Substitutions in a minibinder against an HPt domain

The target is an HPt domain-containing protein from Rhodobacterales.

Target sequence: MSGLQLSSSALIRLRAGFLRVHVERHDRMEEILAAARAGEASSDDLSEAQTILHRIAGAAGSLGLAPLGDAARETELVFIAVLEDGQGEVQECITALDWFLGLSLDYCDAA

Starting design, a 78-residue minibinder: MRELRRRIAELQRELHPLWLRMRALRQRIRSGSAGGDAPRVREELRELYAEYSAIARVRDAVVRELRARRREAEARRR

Folding the sequences together gives this model.
């Protein structure tokens, strides 16, 4: 109900904090991608990637990072379809994550 | 590092239309609009995954090199 209005300086600080964490999220998902390509990713690894994507999708748009957030949501929907709904194969998750990480790399240089 | 970033951008430009085509095919299958064509759409999707993977493998090598250069530059600043 009551809205929280973010000041310009608060928004800048939140974005900077998000981008610092983003490097670690990106690197973890690269590890998951490499494991998945090798046939070595556990279901827990894939669920971890899904959780990371969900967090990025939920936060990035409000921080002025809409392209990153939109890409994370699109990728998350592929993971949901495969992992939760049984619609498709793990290769679709691998391809989607690869696509996401290509865009995500541009946001790792912000620090 | 400017050259490596340019190379990555070029490879991503090649990957993007493949991703858009794969997205469209996935939507047709999941919405049911492929109907009796679903097996043929799945075969086309499989071919696109293979094409995407080949290009992505090349891009991954360039990304690894870029990361190595960043680590070297970071180490020199300390």
């Amino acid at each position: 109900m009551s809205g929280l209005q973010l000041s310009s300086s608060a928004l800048i600080r939140l974005r900077a904090g998000f981008l610092r964490v983003h490097v670690e999220r990106h690197d973890r998902m690269e590890e998951i991608l490499a494991a998945a390509r090798a046939g070595e990713a556990s279901s827990d690894d894939l669920s971890e990637a899904q959780t990371i994507l969900h967090r990025i999708a939920g936060a990035a748009g409000s921080l002025g990072l809409a392209p990153l957030g939109d890409a994370a949501r699109e990728t998350e929907l592929v993971f949901i379809a495969v992992l939760e709904d049984g619609q498709g194969e793990v290769q679709e998750c691998i391809t989607a994550l690869d696509w996401f990480l290509g865009l995500s790399l541009d946001y790792c240089d912000a620090a | 590092m400017r050259e490596l970033r340019r190379r990555i951008a070029e490879l991503q430009r090649e990957l993007h239309p493949l991703w858009l085509r794969m997205r469209a095919l996935r939507q047709r299958i999941r919405s049911g609009s492929a109907g009796g064509d679903a097996p043929r759409v799945r075969e086309e999707l499989r071919e696109l995954y293979a094409e995407y993977s080949a290009i992505a493998r090349v891009r991954d090598a360039v990304v690894r090199e870029l990361r190595a250069r960043r680590r070297e530059a970071e180490a020199r600043r300390r």

All structures and outcomes described here are computed, and none comes from an experiment.

The first design carries Arg26Phe, on the binder's first helix, where the arginine only grazes target Glu74, Val78 and Glu92. Introducing it is predicted to raise binding greatly. The phenylalanine packs against Glu92, and the binder's His16, Trp19 and Arg30 gain contacts with target Trp99, Val78 and Gln87, respectively, although Trp19 lets go of Glu74. A rigid ring probably seats this end of the helix better than a flexible, loosely engaged arginine. This design becomes the parent.

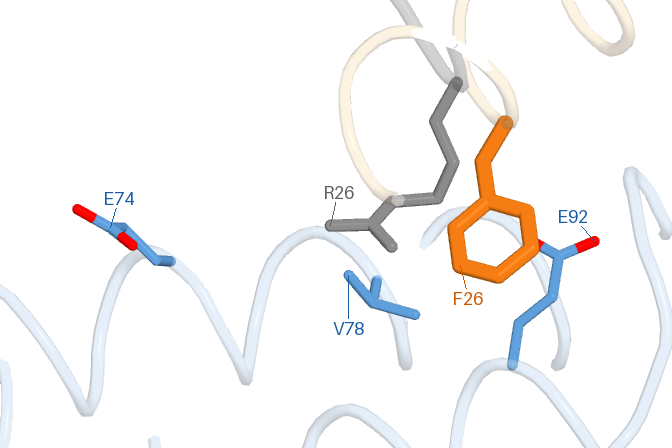
Arg26Phe near target Glu74, Val78 and Glu92, with the old side chain in gray, the new one in orange and target residues in blue. These views use one predicted model apiece and draw its polar contacts as dashes; the discussion ignores those that don't recur across predictions.

Ile55Val shortens a residue on the second helix that has no stable contact with the target. Next to the parent, the variant is predicted to bind about equally well. Valine makes no steady contact either, so the missing methyl group seems to matter little. The parent stays.

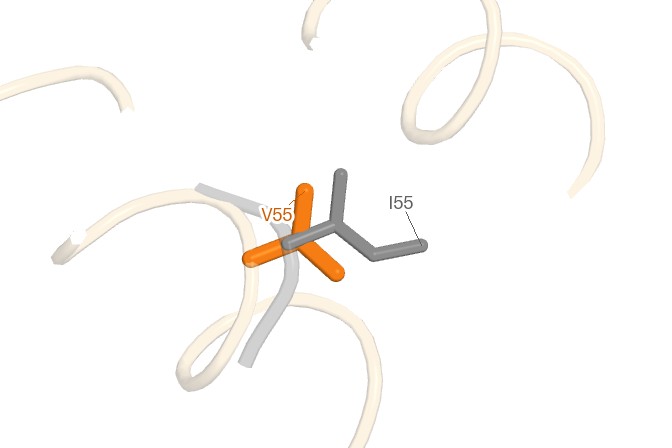
Ile55Val, with no target residue close enough to draw.

Arg59Gln replaces a second-helix arginine that forms a salt bridge with target Asp98 while lying near the like-charged target Arg37. Under this substitution, predicted affinity drops sharply, and the model cannot place the binder with confidence. Glutamine is shorter and neutral, and losing the arginine's grip on Asp98 presumably outweighs any relief from repulsion. Arg59 is kept.

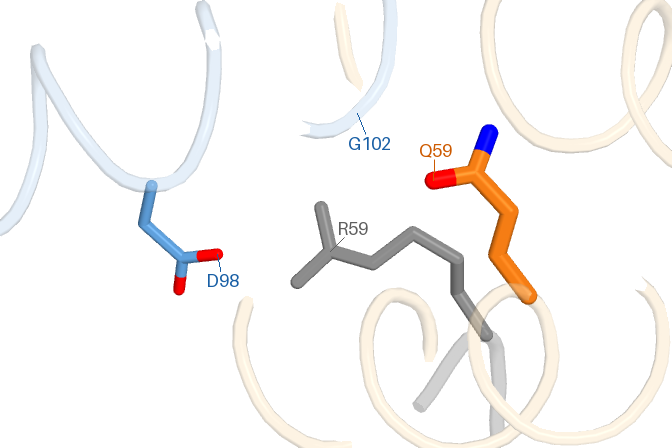
Arg59Gln beside target Asp98 and Gly102.

Tyr52His alters a second-helix tyrosine that rests against target Thr95 and Asp98 and hydrogen-bonds to both Asp98 and the backbone of Trp99. The computed affinity trails the parent's by a wide margin. No reliable binding mode emerges. Histidine can form hydrogen bonds, but it probably cannot reach as far as the tyrosine hydroxyl, and the substitution is dropped.

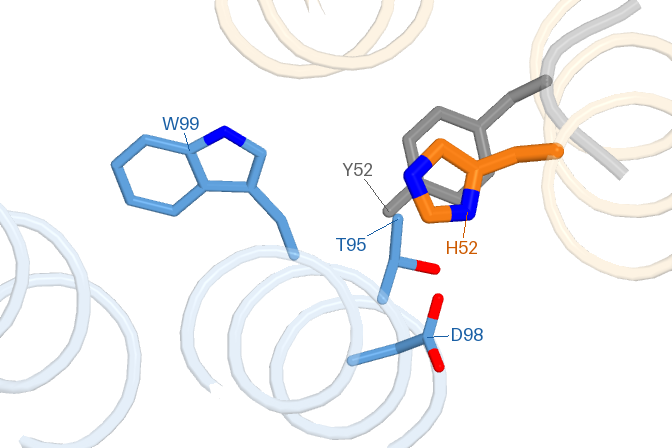
Tyr52His among target Thr95, Asp98 and Trp99.

Tyr52Met puts a flexible, nonpolar chain in place of that same ring and its two hydrogen bonds. It is predicted to lower binding greatly. Methionine retains only the packing on target Thr95. Contacts along the first helix reshuffle, with some gained and others lost, including the bridge from binder Arg30 to target Glu92. Nonpolar bulk alone appears insufficient, and the tyrosine stays.

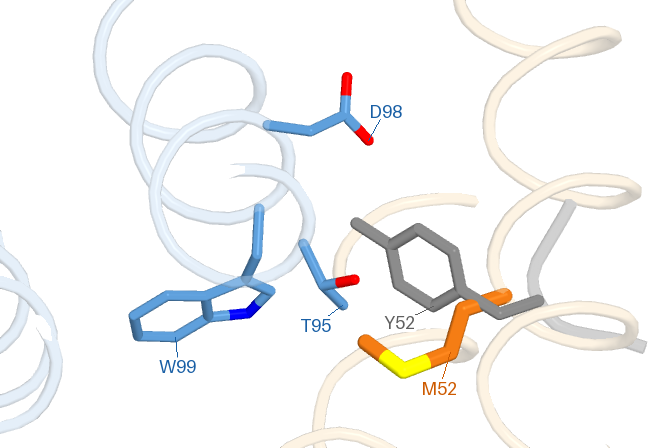
Tyr52Met with target Thr95, Asp98 and Trp99.

Phe26Leu exchanges the ring lying against target Glu92 for a branched aliphatic side chain. Next to the parent, this variant is expected to bind worse. Leucine still touches Glu92, so the contacts alone do not explain the difference, though a broad, flat ring may cover the glutamate's carbon chain better. Phe26 is retained.

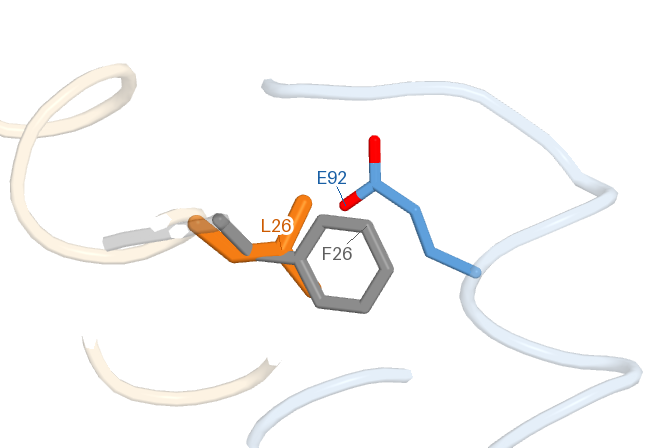
Phe26Leu against target Glu92.

Gln12Ile changes a first-helix glutamine that lies against target Gly102. Modelled affinity moves steeply downward, and the binder's position becomes uncertain. A glycine leaves the target's backbone exposed, and that surface may suit a slender chain with a polar tip better than a branched hydrocarbon. The parent is unchanged.

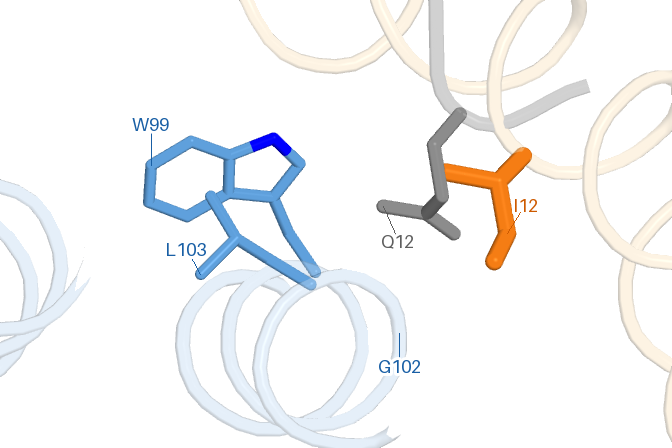
Gln12Ile near target Trp99, Gly102 and Leu103.

Arg30Met removes the charge from a first-helix residue that touches target Ala81 and Gln87 and forms a salt bridge with Glu92. The predicted affinity roughly equals the parent's. Methionine keeps only Ala81. Binder Tyr49 picks up a hydrogen bond to Glu92, while binder His16 and Trp19 lose their packing on target Trp99 and Val78. The salt bridge therefore looks dispensable, but the substitution is not carried forward.

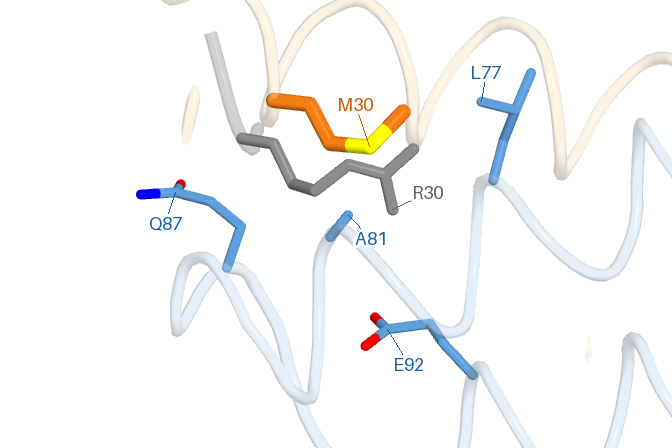
Arg30Met with target Leu77, Ala81, Gln87 and Glu92.

Gln12Leu returns to the glutamine over target Gly102, with a side chain that branches farther from the backbone than isoleucine does. Introducing it is predicted to weaken binding greatly. Leucine still sits on Gly102, but binder Tyr52 loses its contact with target Thr95. Since both hydrophobic replacements fare badly, the glutamine's amide or its unbranched stem probably matters, and Gln12 stays.

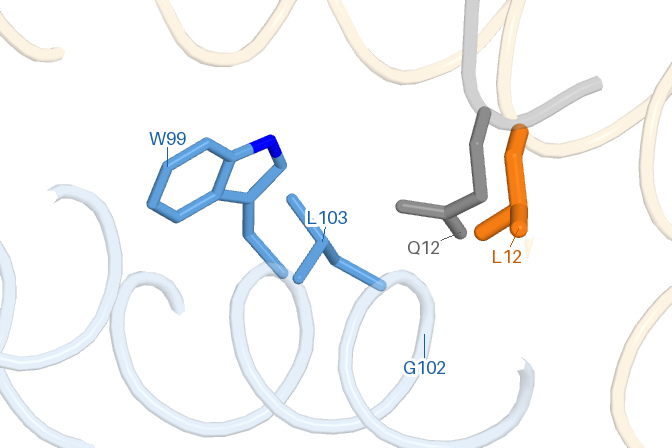
Gln12Leu near target Trp99, Gly102 and Leu103.

Trp19Phe reduces the first-helix aromatic that packs against target Val78, Thr95, Ala96 and Trp99. Next to the parent, the variant is predicted to bind better. Phenylalanine keeps all of these except Thr95. Binder His16 now hydrogen-bonds to target Glu74, and binder Arg23 trades its salt bridge with Glu74 for a hydrogen bond to that residue's backbone and packing on Val78. Binder Arg30 leaves target Ala81. The smaller ring may let the helix settle more snugly on this largely nonpolar patch. This design is the new parent.

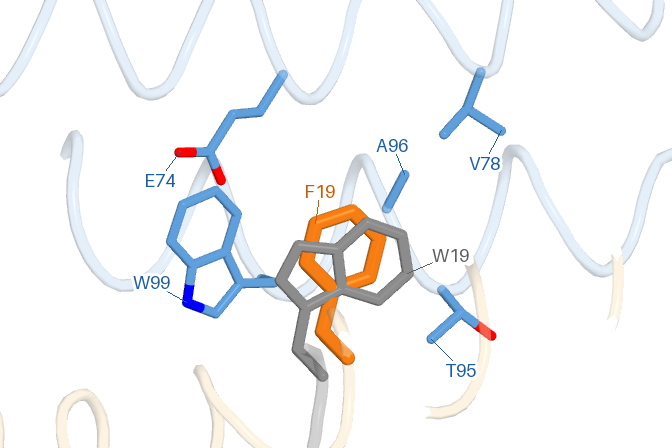
Trp19Phe among target Glu74, Val78, Thr95, Ala96 and Trp99.

Gln27His changes a first-helix residue that makes no lasting contact with the target. Under this substitution, computed affinity hardly moves. Histidine does not engage the target either, which suggests the position lies outside the binding surface. The parent stands.

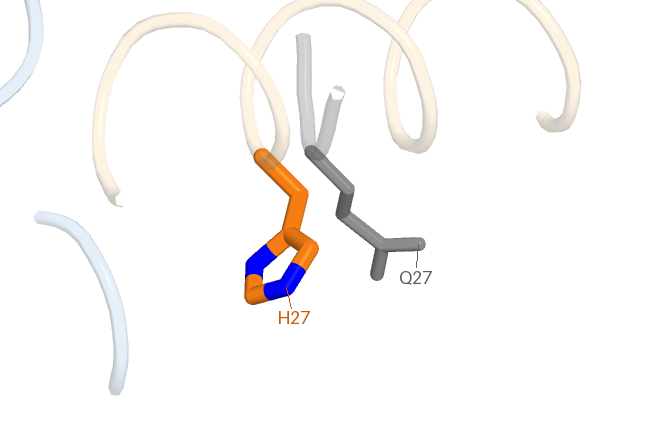
Gln27His, with no target residue within drawing distance.

Tyr52Phe removes just the hydroxyl from the tyrosine that packs on target Thr95, Asp98 and Trp99 and hydrogen-bonds to the latter two. The predicted affinity falls far short of the parent's. The ring keeps all its packing partners, but both hydrogen bonds vanish, and binder Arg59 comes close to the like-charged target Arg37. Together with the histidine and methionine results, this points to a precisely placed hydroxyl as the key feature. Tyr52 is kept.

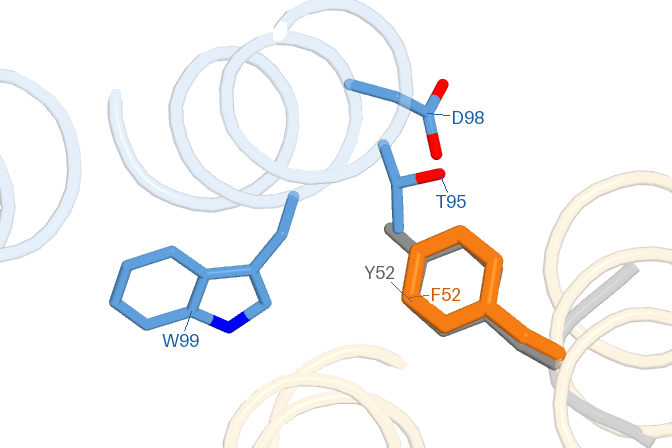
Tyr52Phe with target Thr95, Asp98 and Trp99.

Leu20Ile swaps one isomer for another at a first-helix position that only brushes target Glu74. It is expected to lower binding. Isoleucine makes the same marginal contact, so the interface offers no clear explanation, although branching next to the backbone is generally less favorable in a helix. Leucine stays.

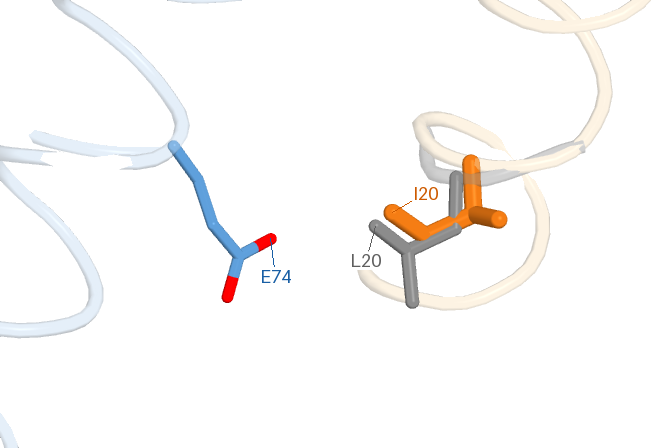
Leu20Ile near target Glu74.

Arg67His replaces a second-helix arginine that forms a salt bridge with target Glu30. Next to the parent, the variant is predicted to bind worse. Histidine loses the bridge and makes only glancing contact with target Leu105. It is probably too short, and too seldom charged, to pair with the glutamate, so the arginine remains.

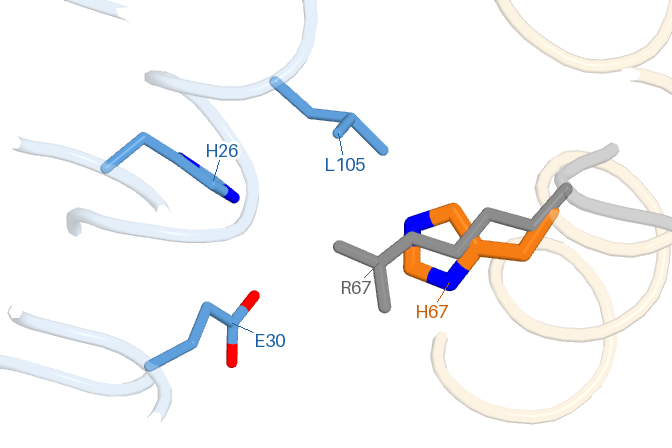
Arg67His with target His26, Glu30 and Leu105.

Tyr49Ser trims a second-helix tyrosine that leans on target Gln91. Under this substitution, predicted affinity moves upward. Serine has no steady contact with the target, and binder Arg30 loses a hydrogen bond to the backbone of target Gln87, so the contacts do not account for the gain. Perhaps the large ring crowded this edge of the interface. The design becomes the parent.

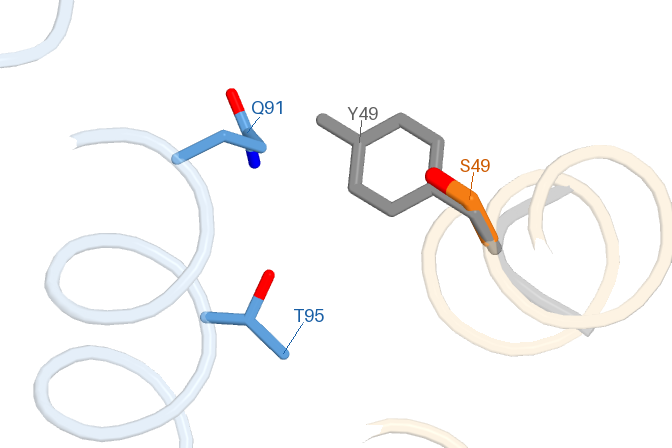
Tyr49Ser near target Gln91 and Thr95.

Arg59Lys keeps the positive charge at the position that now engages target Asp98 through both a salt bridge and a hydrogen bond to its backbone. The modelled affinity trails the parent's badly. Lysine makes both interactions, but the binder shifts. Binder Arg5 loses target Asp106, Gln12 loses target Leu103, and His16 switches its hydrogen bond from target Glu74 to Trp99, while binder Arg23 and Phe26 gain contacts. Charge alone seems insufficient, and arginine's longer reach and planar head may be what hold the binder in register. Arg59 stays.

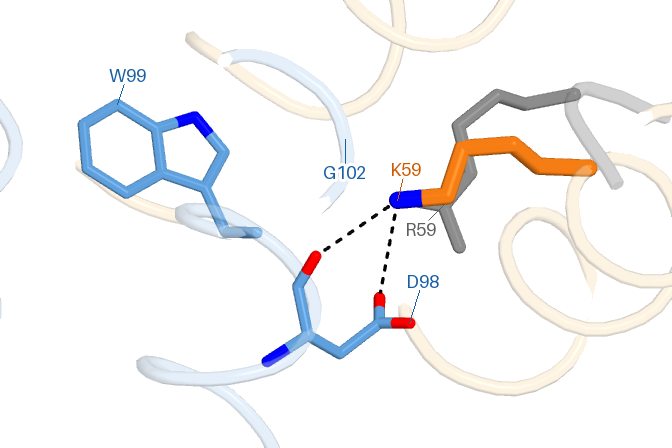
Arg59Lys with target Asp98, Trp99 and Gly102.

Arg59Trp puts a large, neutral aromatic in place of the same arginine and its two links to target Asp98. Introducing it is predicted to lower binding greatly, and the model finds no dependable placement for the binder. Tryptophan cannot form the salt bridge and may be too bulky, consistent with a need for both arginine's charge and its shape. The parent is retained.

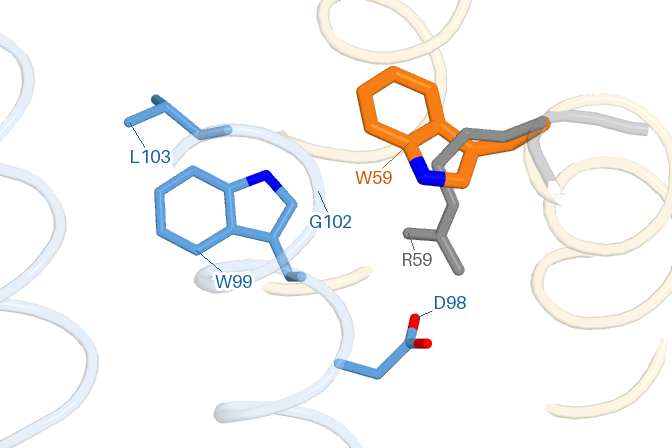
Arg59Trp, overlaid on the parent's pose, with target Asp98, Trp99, Gly102 and Leu103.

The best design overall carries Arg26Phe + Trp19Phe + Tyr49Ser. It is predicted to bind far better than the starting design, with a confidently modelled interface.

Final sequence: MRELRRRIAELQRELHPLFLRMRALFQRIRSGSAGGDAPRVREELRELSAEYSAIARVRDAVVRELRARRREAEARRR

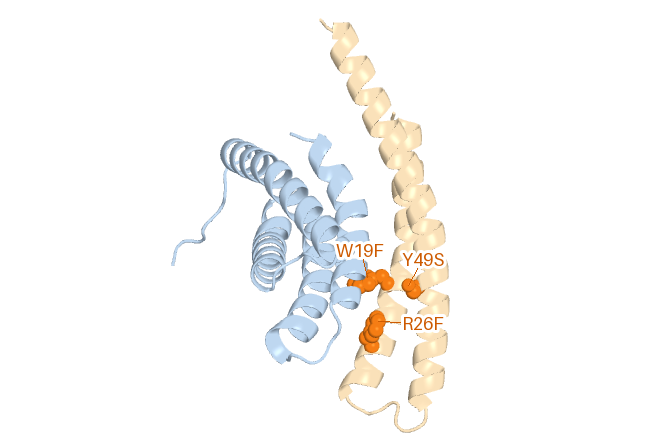
The whole final complex, with the target in pale blue, the binder in pale orange and the side chains that differ from the start as orange spheres.

For this target, the predictions favor a binder anchored on the helix that bears Asp98, Trp99 and Gly102. Three binder positions tolerate none of the replacements tried: Tyr52, whose hydroxyl reaches Asp98 and the Trp99 backbone; Arg59, which grips Asp98; and Gln12, which lies over Gly102 and, in the final model, hydrogen-bonds to the Trp99 backbone. Around this core they favor phenylalanine at position 19, on target Val78, Ala96 and Trp99, and at position 26, against target Glu92. Arginine is preferred at 67 to pair with target Glu30, leucine over isoleucine at 20, and the small serine over tyrosine at 49.

Binder Arg5 and Arg70 also bridge to the target's acidic Asp106 and Asp109 region, and binder Val63 rests on target Leu105, but their contributions are untested. Positions 27, 30 and 55 each accept the one alternative tried. The predictions argue most strongly against branched hydrophobic residues at 12, losing or shortening the hydroxyl-bearing ring at 52, and replacing the arginine at 59, even with lysine.